A minibinder against a diatom PITH domain protein

A lone phenylalanine is the only aromatic residue at the site considered here, on a PITH domain-containing protein from Coscinodiscophyceae. The rest of the site is largely polar, with many aspartates and glutamates.

The target sequence: MANAAGGAAPPPAPDNGKKVDLSDKVEKAGCYARNESSAFPMTNLFIGDDRLGCKSDADEQLILHISFMEFVKVHSIKFTEFNRGTDPEMNPTKIHLYVNRENLGFEDCDDVDPTQTIDLTNADLKEGADPILLKYVKFQRVTSITIFIEDNAGGDITALGGLKLFGRTVATTNMNEFKKQSQ

The starting binder, 94 residues long: SIVEEIEEEIARKVQRRYLRFLQENRGRGPIDEERLIRQFRRFGPELEEIVRRKFPGYDIELGLEVDPRRREVDVRYRLDGERYRFIVRLRDRQ

This is the structural model for those sequences.
């Protein structure tokens, strides 16, 4: 594959790897939530049944912290509605992502600039909808992502039936990162 | 009436935000009054937007002022140019 840019022009490569589901790289013991319902905790999101999702407790705001076993590159994120969308007012609508930040609480999310902010519609939450693309250059060496759900579609609480992150591990690209550094 | 509906929504959201603050403060000793005041000042604009969305077609402006010692939130708002004011009494349980 020839690259037409810069000094070392790599050839165009067929991208034989779509971004992969990073679920098996998640360090479950390092994941936590703030303001989760005890009846619908964050750990339900690891099961993969949208009827067993995660709900907020006191109000619509929810913090989910995802930890990874190793450095990953995160390309896209998929939020899936709770219980096949029977309560669409509980769908998140405004999300802030923070990479490699530990122990962020609600006050911290007010003070720290997010890595990326995402606005969601109910269409984005449908099971068949495409994942939301991230600003990939900002997600190149991720050990954790804090997800602050700031707002929802008008409900008193927020619910999420599924959460998936897509990308690839940094270890499989060590040689490629070394080449980028030389230019 | 619309006034009653708006005030009920405001009161409910204020109470639920207070309960969240208590939950986040659990195990941290006495309530930090300055943190509570700061939280509610930041919450005012958030609540204004929430109320605007839930009551479309009305021109709503809203401000909150918490009194931590009295466990009260003084709510001042405008609805289509008219001024309203009421007190939300904060409870430590739902």
């Amino acid at each position: 594959m020839a690259n037409a840019a810069g000094g070392a022009a790599p050839p165009p490569a067929p991208d034989n790897g779509k971004k992969v589901d990073l679920s098996d790289k998640v360090e479950k013991a390092g994941c936590y939530a703030r303001n989760e319902s005890s009846a619908f905790p964050m750990t339900n999101l690891f099961i993969g049944d949208d009827r067993l999702g995660c709900k907020s407790d006191a109000d619509e705001q929810l913090i989910l912290h995802i930890s990874f076993m190793e450095f990953v590159k995160v390309h896209s994120i998929k939020f899936t509605e709770f219980n096949r969308g029977t309560d669409p007012e509980m769908n998140p609508t405004k999300i802030h992502l923070y990479v490699n930040r530990e122990n962020l609480g609600f006050e911290d999310c007010d003070d720290v600039d997010p890595t990326q902010t995402i606005d969601l519609t109910n269409a984005d939450l449908k099971e068949g909808a495409d994942p939301i693309l991230l600003k990939y250059v900002k997600f190149q060496r991720v050990t954790s992502i804090t997800i602050f759900i700031e707002d929802n579609a008008g409900g008193d609480i927020t619910a999420l039936g599924g959460l998936k992150l897509f990308g690839r591990t940094v270890a499989t690209t060590n040689m490629n990162e070394f080449k980028k550094q030389s230019q | 009436s619309i006034v009653e509906e708006i005030e009920e929504e405001i009161a409910r959201k204020v109470q639920r935000r207070y309960l969240r603050f208590l939950q986040e403060n659990r195990g941290r000793g006495p309530i930090d009054e300055e943190r509570l005041i700061r939280q509610f000042r930041r919450f005012g604009p958030e609540l204004e937007e929430i109320v605007r969305r839930k009551f479309p077609g009305y021109d709503i402006e809203l401000g909150l002022e918490v009194d931590p010692r009295r466990r009260e939130v003084d709510v001042r708002y405008r609805l289509d140019g008219e001024r309203y004011r009421f007190i939300v009494r904060l409870r430590d349980r739902q």

All structures and changes in binding described here come from computer prediction, and none was measured at the bench.

The starting design meets the target with two helices. On the first, Arg12, Lys13, Arg16 and Arg17 face target Asp156 and the loop from Asp57 to Gln61, while Arg20 and Glu24 rest against the target's phenylalanine, Phe106. On the second, Arg35, Arg38, Arg42 and Arg53 pair with target acids at Glu107, Asp110, Asp111 and Asp151. Each variant is built on, and compared with, the best design so far, called the current lead.

The variant Q23H+K54Q ranks worse than the starting design. Binder Gln23, on the first helix, only grazes target Asn35, Asp57 and Ala58, and Lys54 on the second has no lasting contact. The variant cannot be placed reliably on the target, and these sparse contacts do not explain why.

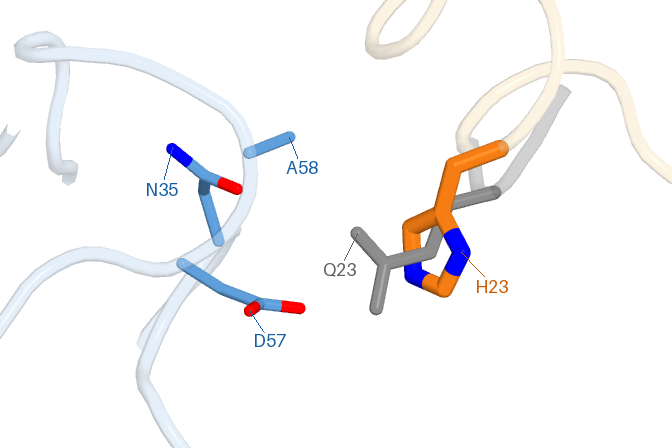
Q23H near target Asn35, Asp57 and Ala58, with the old side chain in gray, the new one in orange and target residues in blue. Dashes in these pictures mark polar contacts in a single prediction; the text goes by what most predictions agree on, which may be fewer bonds.

With R17Y+R35F+R42K, predicted affinity is lower. In the current lead all three arginines form salt bridges to the target: Arg17 to Asp59, Arg35 to Glu107, and Arg42 to Asp110 and Asp111. Trading two of these charges for aromatic rings is a plausible cause, but the variant's modelled complex is too uncertain to show it.

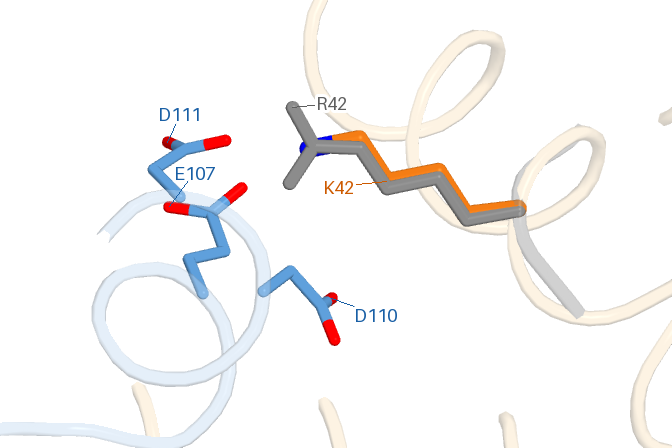
R42K beside target Glu107, Asp110 and Asp111, with the variant laid onto the earlier design's pose.

R20S on its own comes out behind in the prediction. Binder Arg20 lies against target Asn35, Ala58 and Phe106, while forming a salt bridge with Asp59 and a hydrogen bond with Gln61. No dependable binding mode emerges with serine, which is presumably too short to fill this space and has no charge to offer.

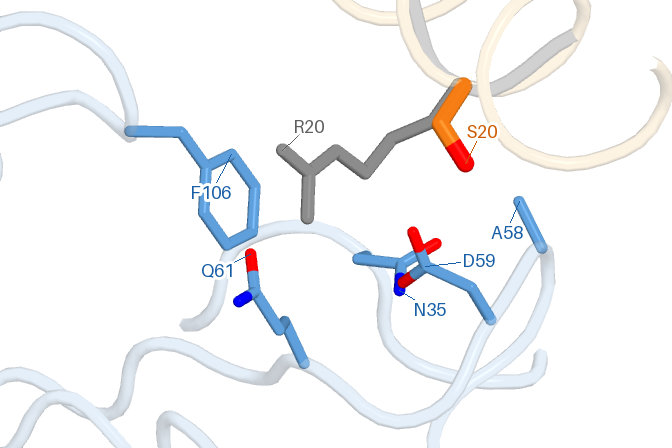
R20S superimposed on the earlier design's pose, among target Asn35, Ala58, Asp59, Gln61 and Phe106.

I50R, on the second helix, ranks far better. The isoleucine hardly reaches target Glu60, whereas the arginine forms salt bridges with both Glu60 and Asp151 and donates a hydrogen bond to the backbone of Glu150. A long cation linking two acidic stretches of the target seems to outweigh the loss of binder Lys13's bridge to Glu60 and Arg16's bond to the Asp57 backbone. This variant becomes the current lead.

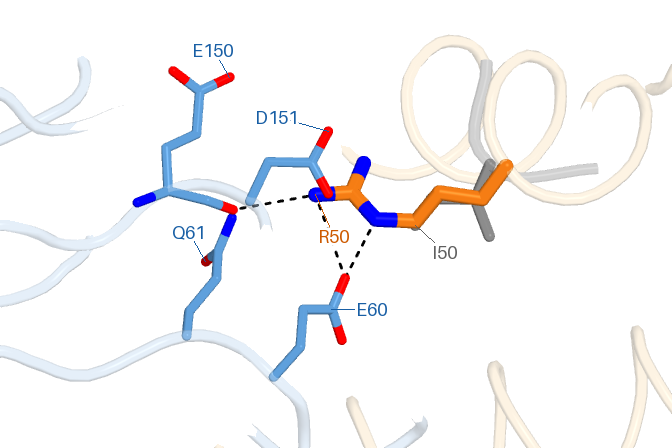
I50R with target Glu60, Gln61, Glu150 and Asp151.

Adding E34R+E46H+D59R gives a higher predicted affinity. Binder Glu46 hydrogen-bonds to target Gln61 but sits near the like charge of Glu60. Histidine instead hydrogen-bonds to Glu60 and lies against target Glu150 and Asp151. Binder Arg17 and Arg50 also gain polar contacts, while Gln39 lets go of target Glu107. Relief of repulsion at position 46 is the likeliest explanation, although binder positions 34 and 59, which make no steady contact, may help through overall charge. All three substitutions are carried forward.

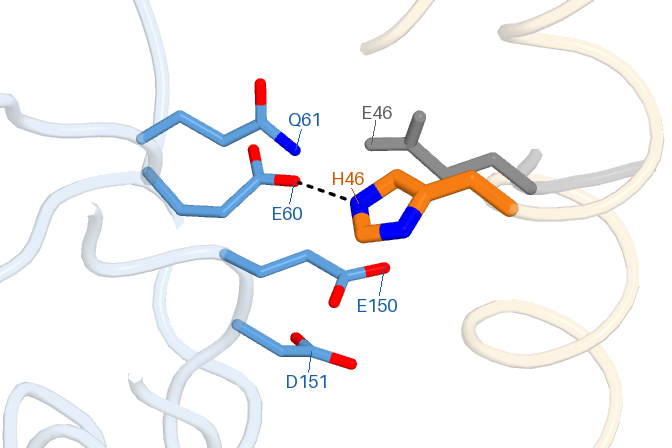
E46H with target Glu60, Gln61, Glu150 and Asp151.

E24Y+H46P+R50L falls far behind in the prediction. It removes binder Glu24's salt bridge to target Arg34, along with the polar groups that His46 and Arg50 present to target Glu60. Proline may also distort the second helix. The variant has no trustworthy placement, and the damage cannot be divided among its substitutions.

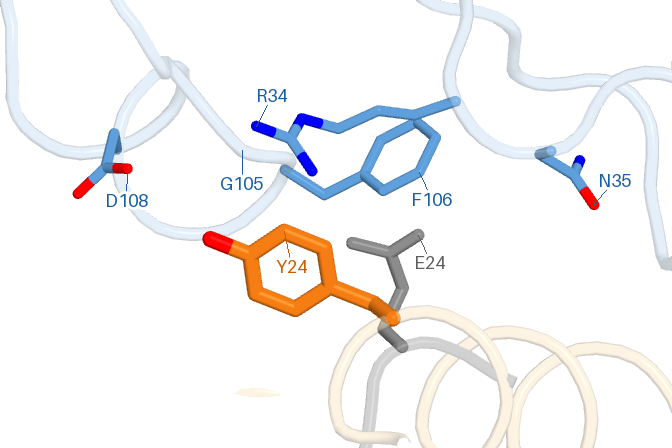
E24Y near target Arg34, Asn35 and Phe106.

For R16M+R17N+R35A, predicted affinity is far lower. Binder Met16 lies against target Ala58, Asp59 and Asp156 but lacks the arginine's hydrogen bond to the Ala58 backbone. Asn17 gives up the salt bridges to target Asp59 and Glu60, and Ala35 the one to Glu107. Binder Lys13 and Arg42 pick up Glu60 and Glu107 respectively, apparently without making good the loss.

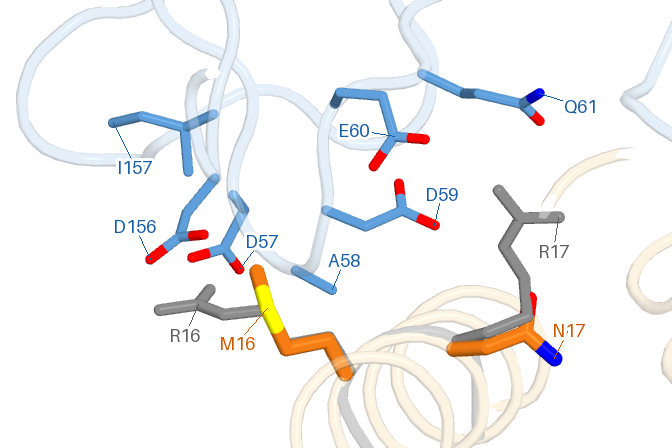
R16M and R17N beside the target loop from Asp57 to Gln61 and Asp156.

R38H+R42K ranks about level with the current lead and is not kept. Binder Arg38 has no steady partner by this stage, and histidine only brushes target Asp111. Lys42 loses the salt bridge to target Asp110 but still rests on it and pairs with Asp111, suggesting that either cation can serve here.

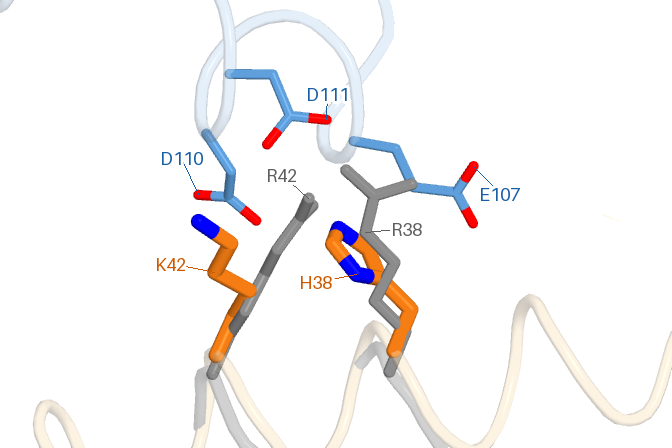
R42K and R38H with target Glu107, Asp110 and Asp111.

F43L leaves predicted affinity essentially unchanged. Neither phenylalanine nor leucine at this second-helix position makes a lasting contact with the target, which fits the result. The current lead retains Phe43.

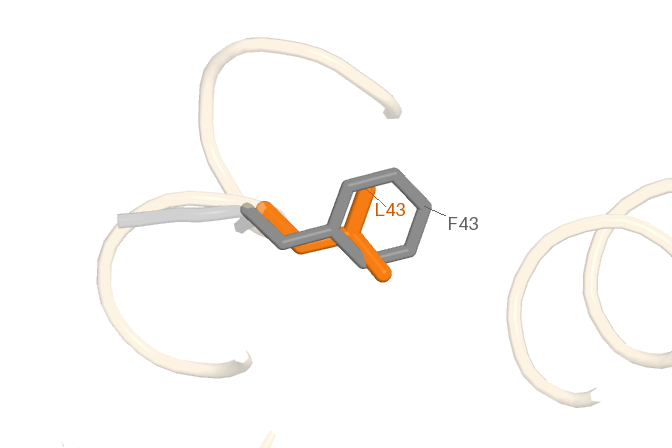
F43L, with no target residue close enough to be drawn.

The single substitution R17A ranks worse. From the first helix, Arg17 bridges target Asp59 and Glu60, whereas alanine scarcely reaches Asp59. Binder Arg16 and Arg50 gain contacts elsewhere, yet the variant still trails, which points to a real contribution from the arginine facing this acidic pair.

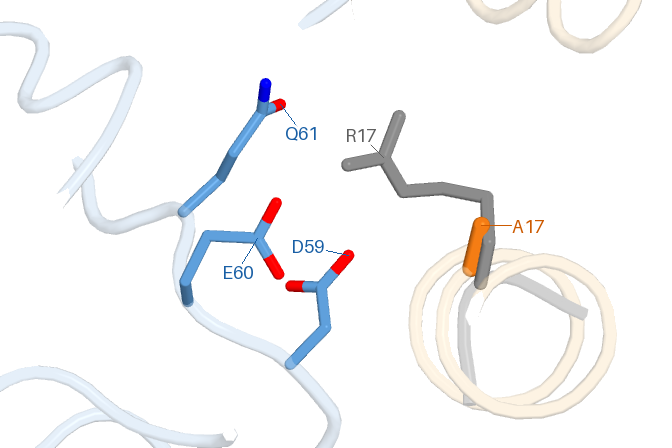
R17A opposite target Asp59, Glu60 and Gln61.

R17N+R35N comes out far behind in the prediction. Asparagine is polar but short and neutral, and it preserves neither Arg17's salt bridges to target Asp59 and Glu60 nor Arg35's to Glu107. The drop exceeds that of R17A, hinting that Arg35 matters too, though asparagine and alanine need not be equivalent at position 17.

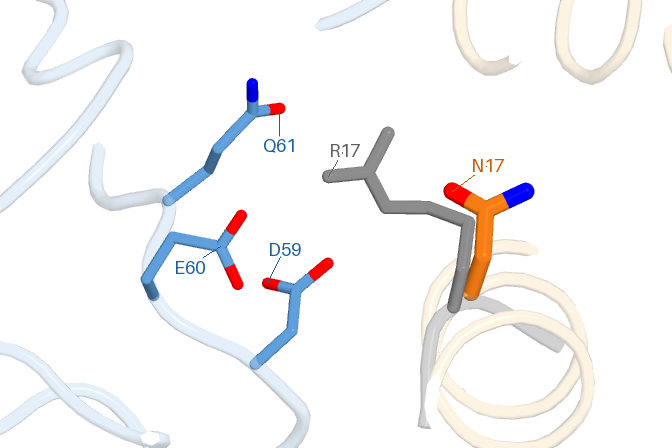
R17N opposite target Asp59, Glu60 and Gln61.

With P30E+R50I+K54R, predicted affinity is lower. Binder positions 30, in a loop, and 54 have no steady target contact before or after. Restoring Ile50 removes salt bridges to target Glu60 and Asp151 and hydrogen bonds to Asn152 and the Gly155 backbone. Given the earlier effect of I50R alone, this reversal is the probable cause.

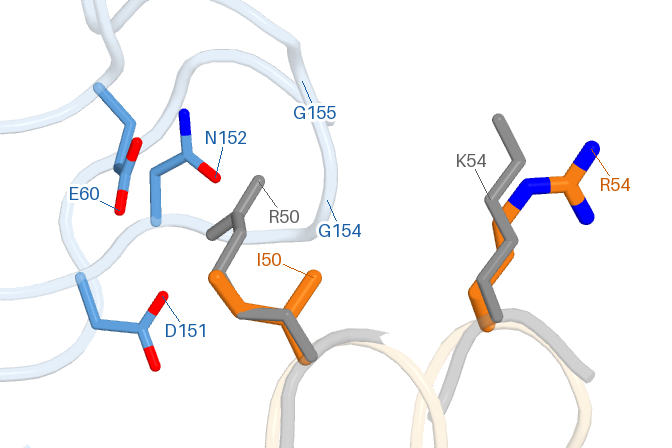
R50I and K54R with target Glu60, Asp151, Asn152, Gly154 and Gly155.

H46E+R50I+R59D, which restores three starting residues, ranks far worse. The Arg50 network disappears again, binder Glu46 puts a negative charge near target Glu150, and binder Arg17 loses its bridge to Glu60. The decline is steeper than in the preceding variant, consistent with His46, binder Arg59 or both adding something beyond Arg50.

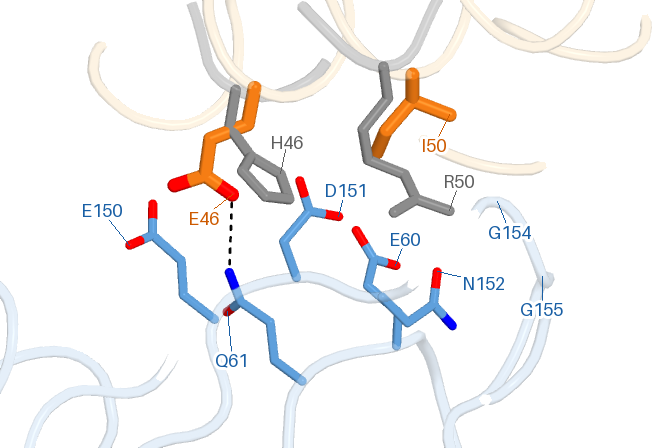
R50I and H46E with target Glu60, Gln61, Glu150, Asp151 and Asn152.

L19M makes no appreciable difference to the ranking and is set aside. Leucine and methionine alike merely skim target Ala58 from the first helix, so exchanging one hydrophobic side chain for the other alters little at the interface.

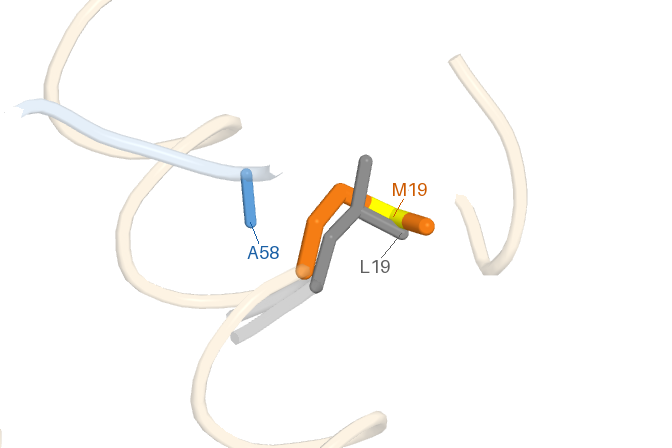
L19M beside target Ala58.

K13A+E49R comes out ahead in the prediction. Ala13 surrenders the lysine's salt bridge to target Asp156, an acid that binder Arg12 still engages. On the second helix, Glu49 has no steady partner, while Arg49 pairs with target Glu150. The charge reversal beside an acidic strand plausibly drives the gain, but neither substitution is tested alone. Both enter the current lead.

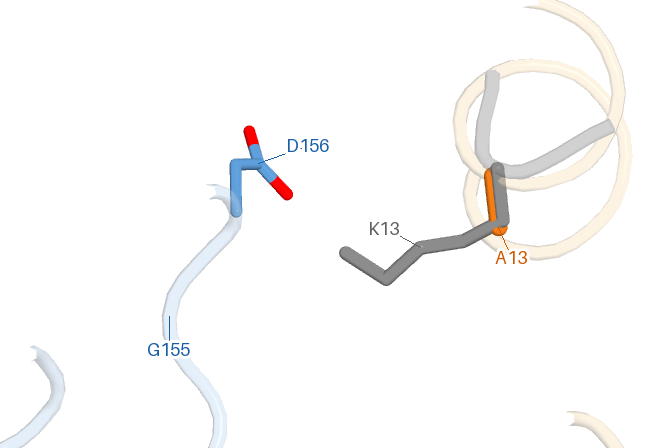
K13A near target Gly155 and Asp156.

For R20G+R38E, predicted affinity is far lower, and no reliable arrangement of the complex is found. Glycine strips away the side chain that fits between target Phe106 and the Asp59 loop, and it may loosen the first helix. Binder Glu38 also brings an acid near target Glu107. Either could hurt, although R20S has already shown position 20 to be sensitive.

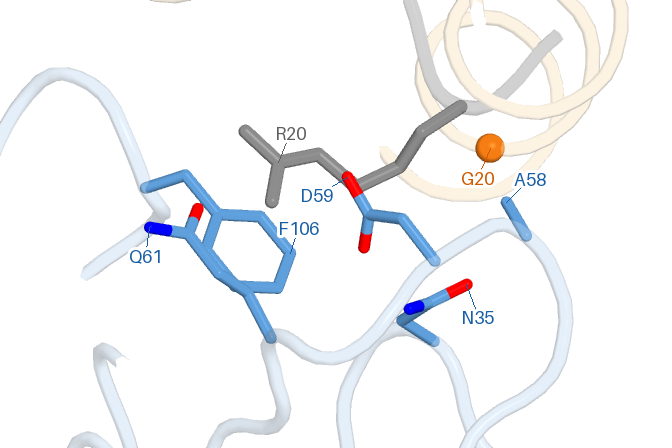
R20G among target Asn35, Ala58, Asp59, Gln61 and Phe106.

R53T ranks about the same as the current lead, which keeps its arginine. Threonine loses a salt bridge to target Asp151 and a hydrogen bond to the Asn152 backbone, while binder Lys54 gains one to the backbone of target Gly154. Arg53 may be dispensable because Arg50 already holds Asp151.

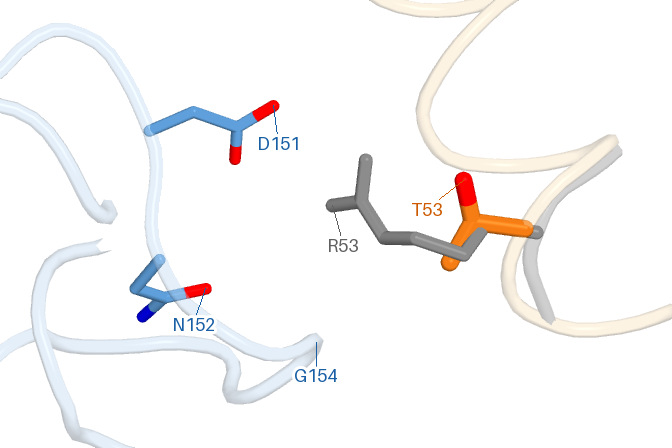
R53T with target Asp151, Asn152 and Gly154.

R35L+H46S ranks far worse. Binder Leu35 touches target Glu107 but cannot form the arginine's salt bridge. Ser46 only just reaches target Glu60, losing the histidine's hydrogen bond and its fit against Glu150 and Asp151. Lost charge at one position and lost bulk at the other may both contribute.

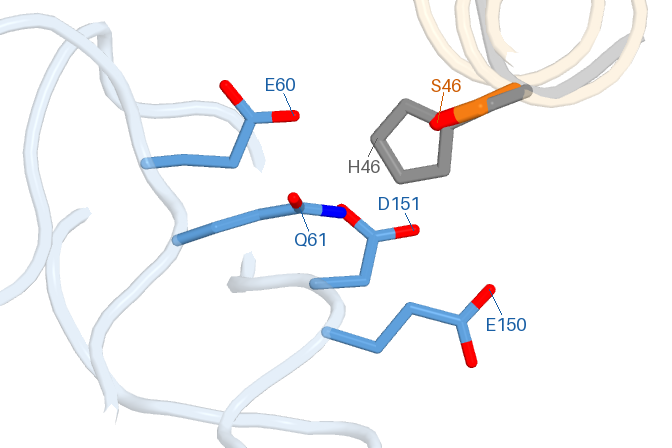
H46S with target Glu60, Gln61, Glu150 and Asp151.

The best design overall carries K13A+E34R+E46H+E49R+I50R+D59R. It ranks far better than the starting design, and its interface is predicted with confidence.

Its sequence: SIVEEIEEEIARAVQRRYLRFLQENRGRGPIDERRLIRQFRRFGPHLERRVRRKFPGYRIELGLEVDPRRREVDVRYRLDGERYRFIVRLRDRQ

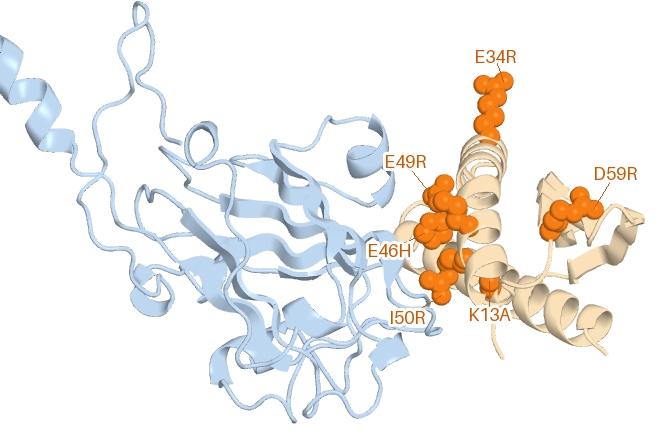
The whole final complex, with the target in pale blue, the binder in pale orange and side chains that differ from the start as orange spheres.

Against this target, the predictions favor long, positively charged side chains placed where they can reach particular acids. Single substitutions give the clearest support to three binder arginines: Arg20 between target Phe106 and the Asp59 loop, Arg17 across Asp59 and Glu60, and Arg50 between Glu60 and Asp151. Combined substitutions suggest, less firmly, a histidine at binder position 46 to hydrogen-bond with target Glu60, an arginine at 49 for Glu150 and an arginine at 35 for Glu107.

Some salt bridges appear expendable, since binder position 53 accepts threonine and position 42 accepts lysine alongside His38. Conservative hydrophobic exchanges at 19 and 43 are likewise neutral. The predictions disfavor short or uncharged replacements for the central arginines, and variants with glutamate, serine or proline in place of His46 all fare poorly, though always in company with other changes.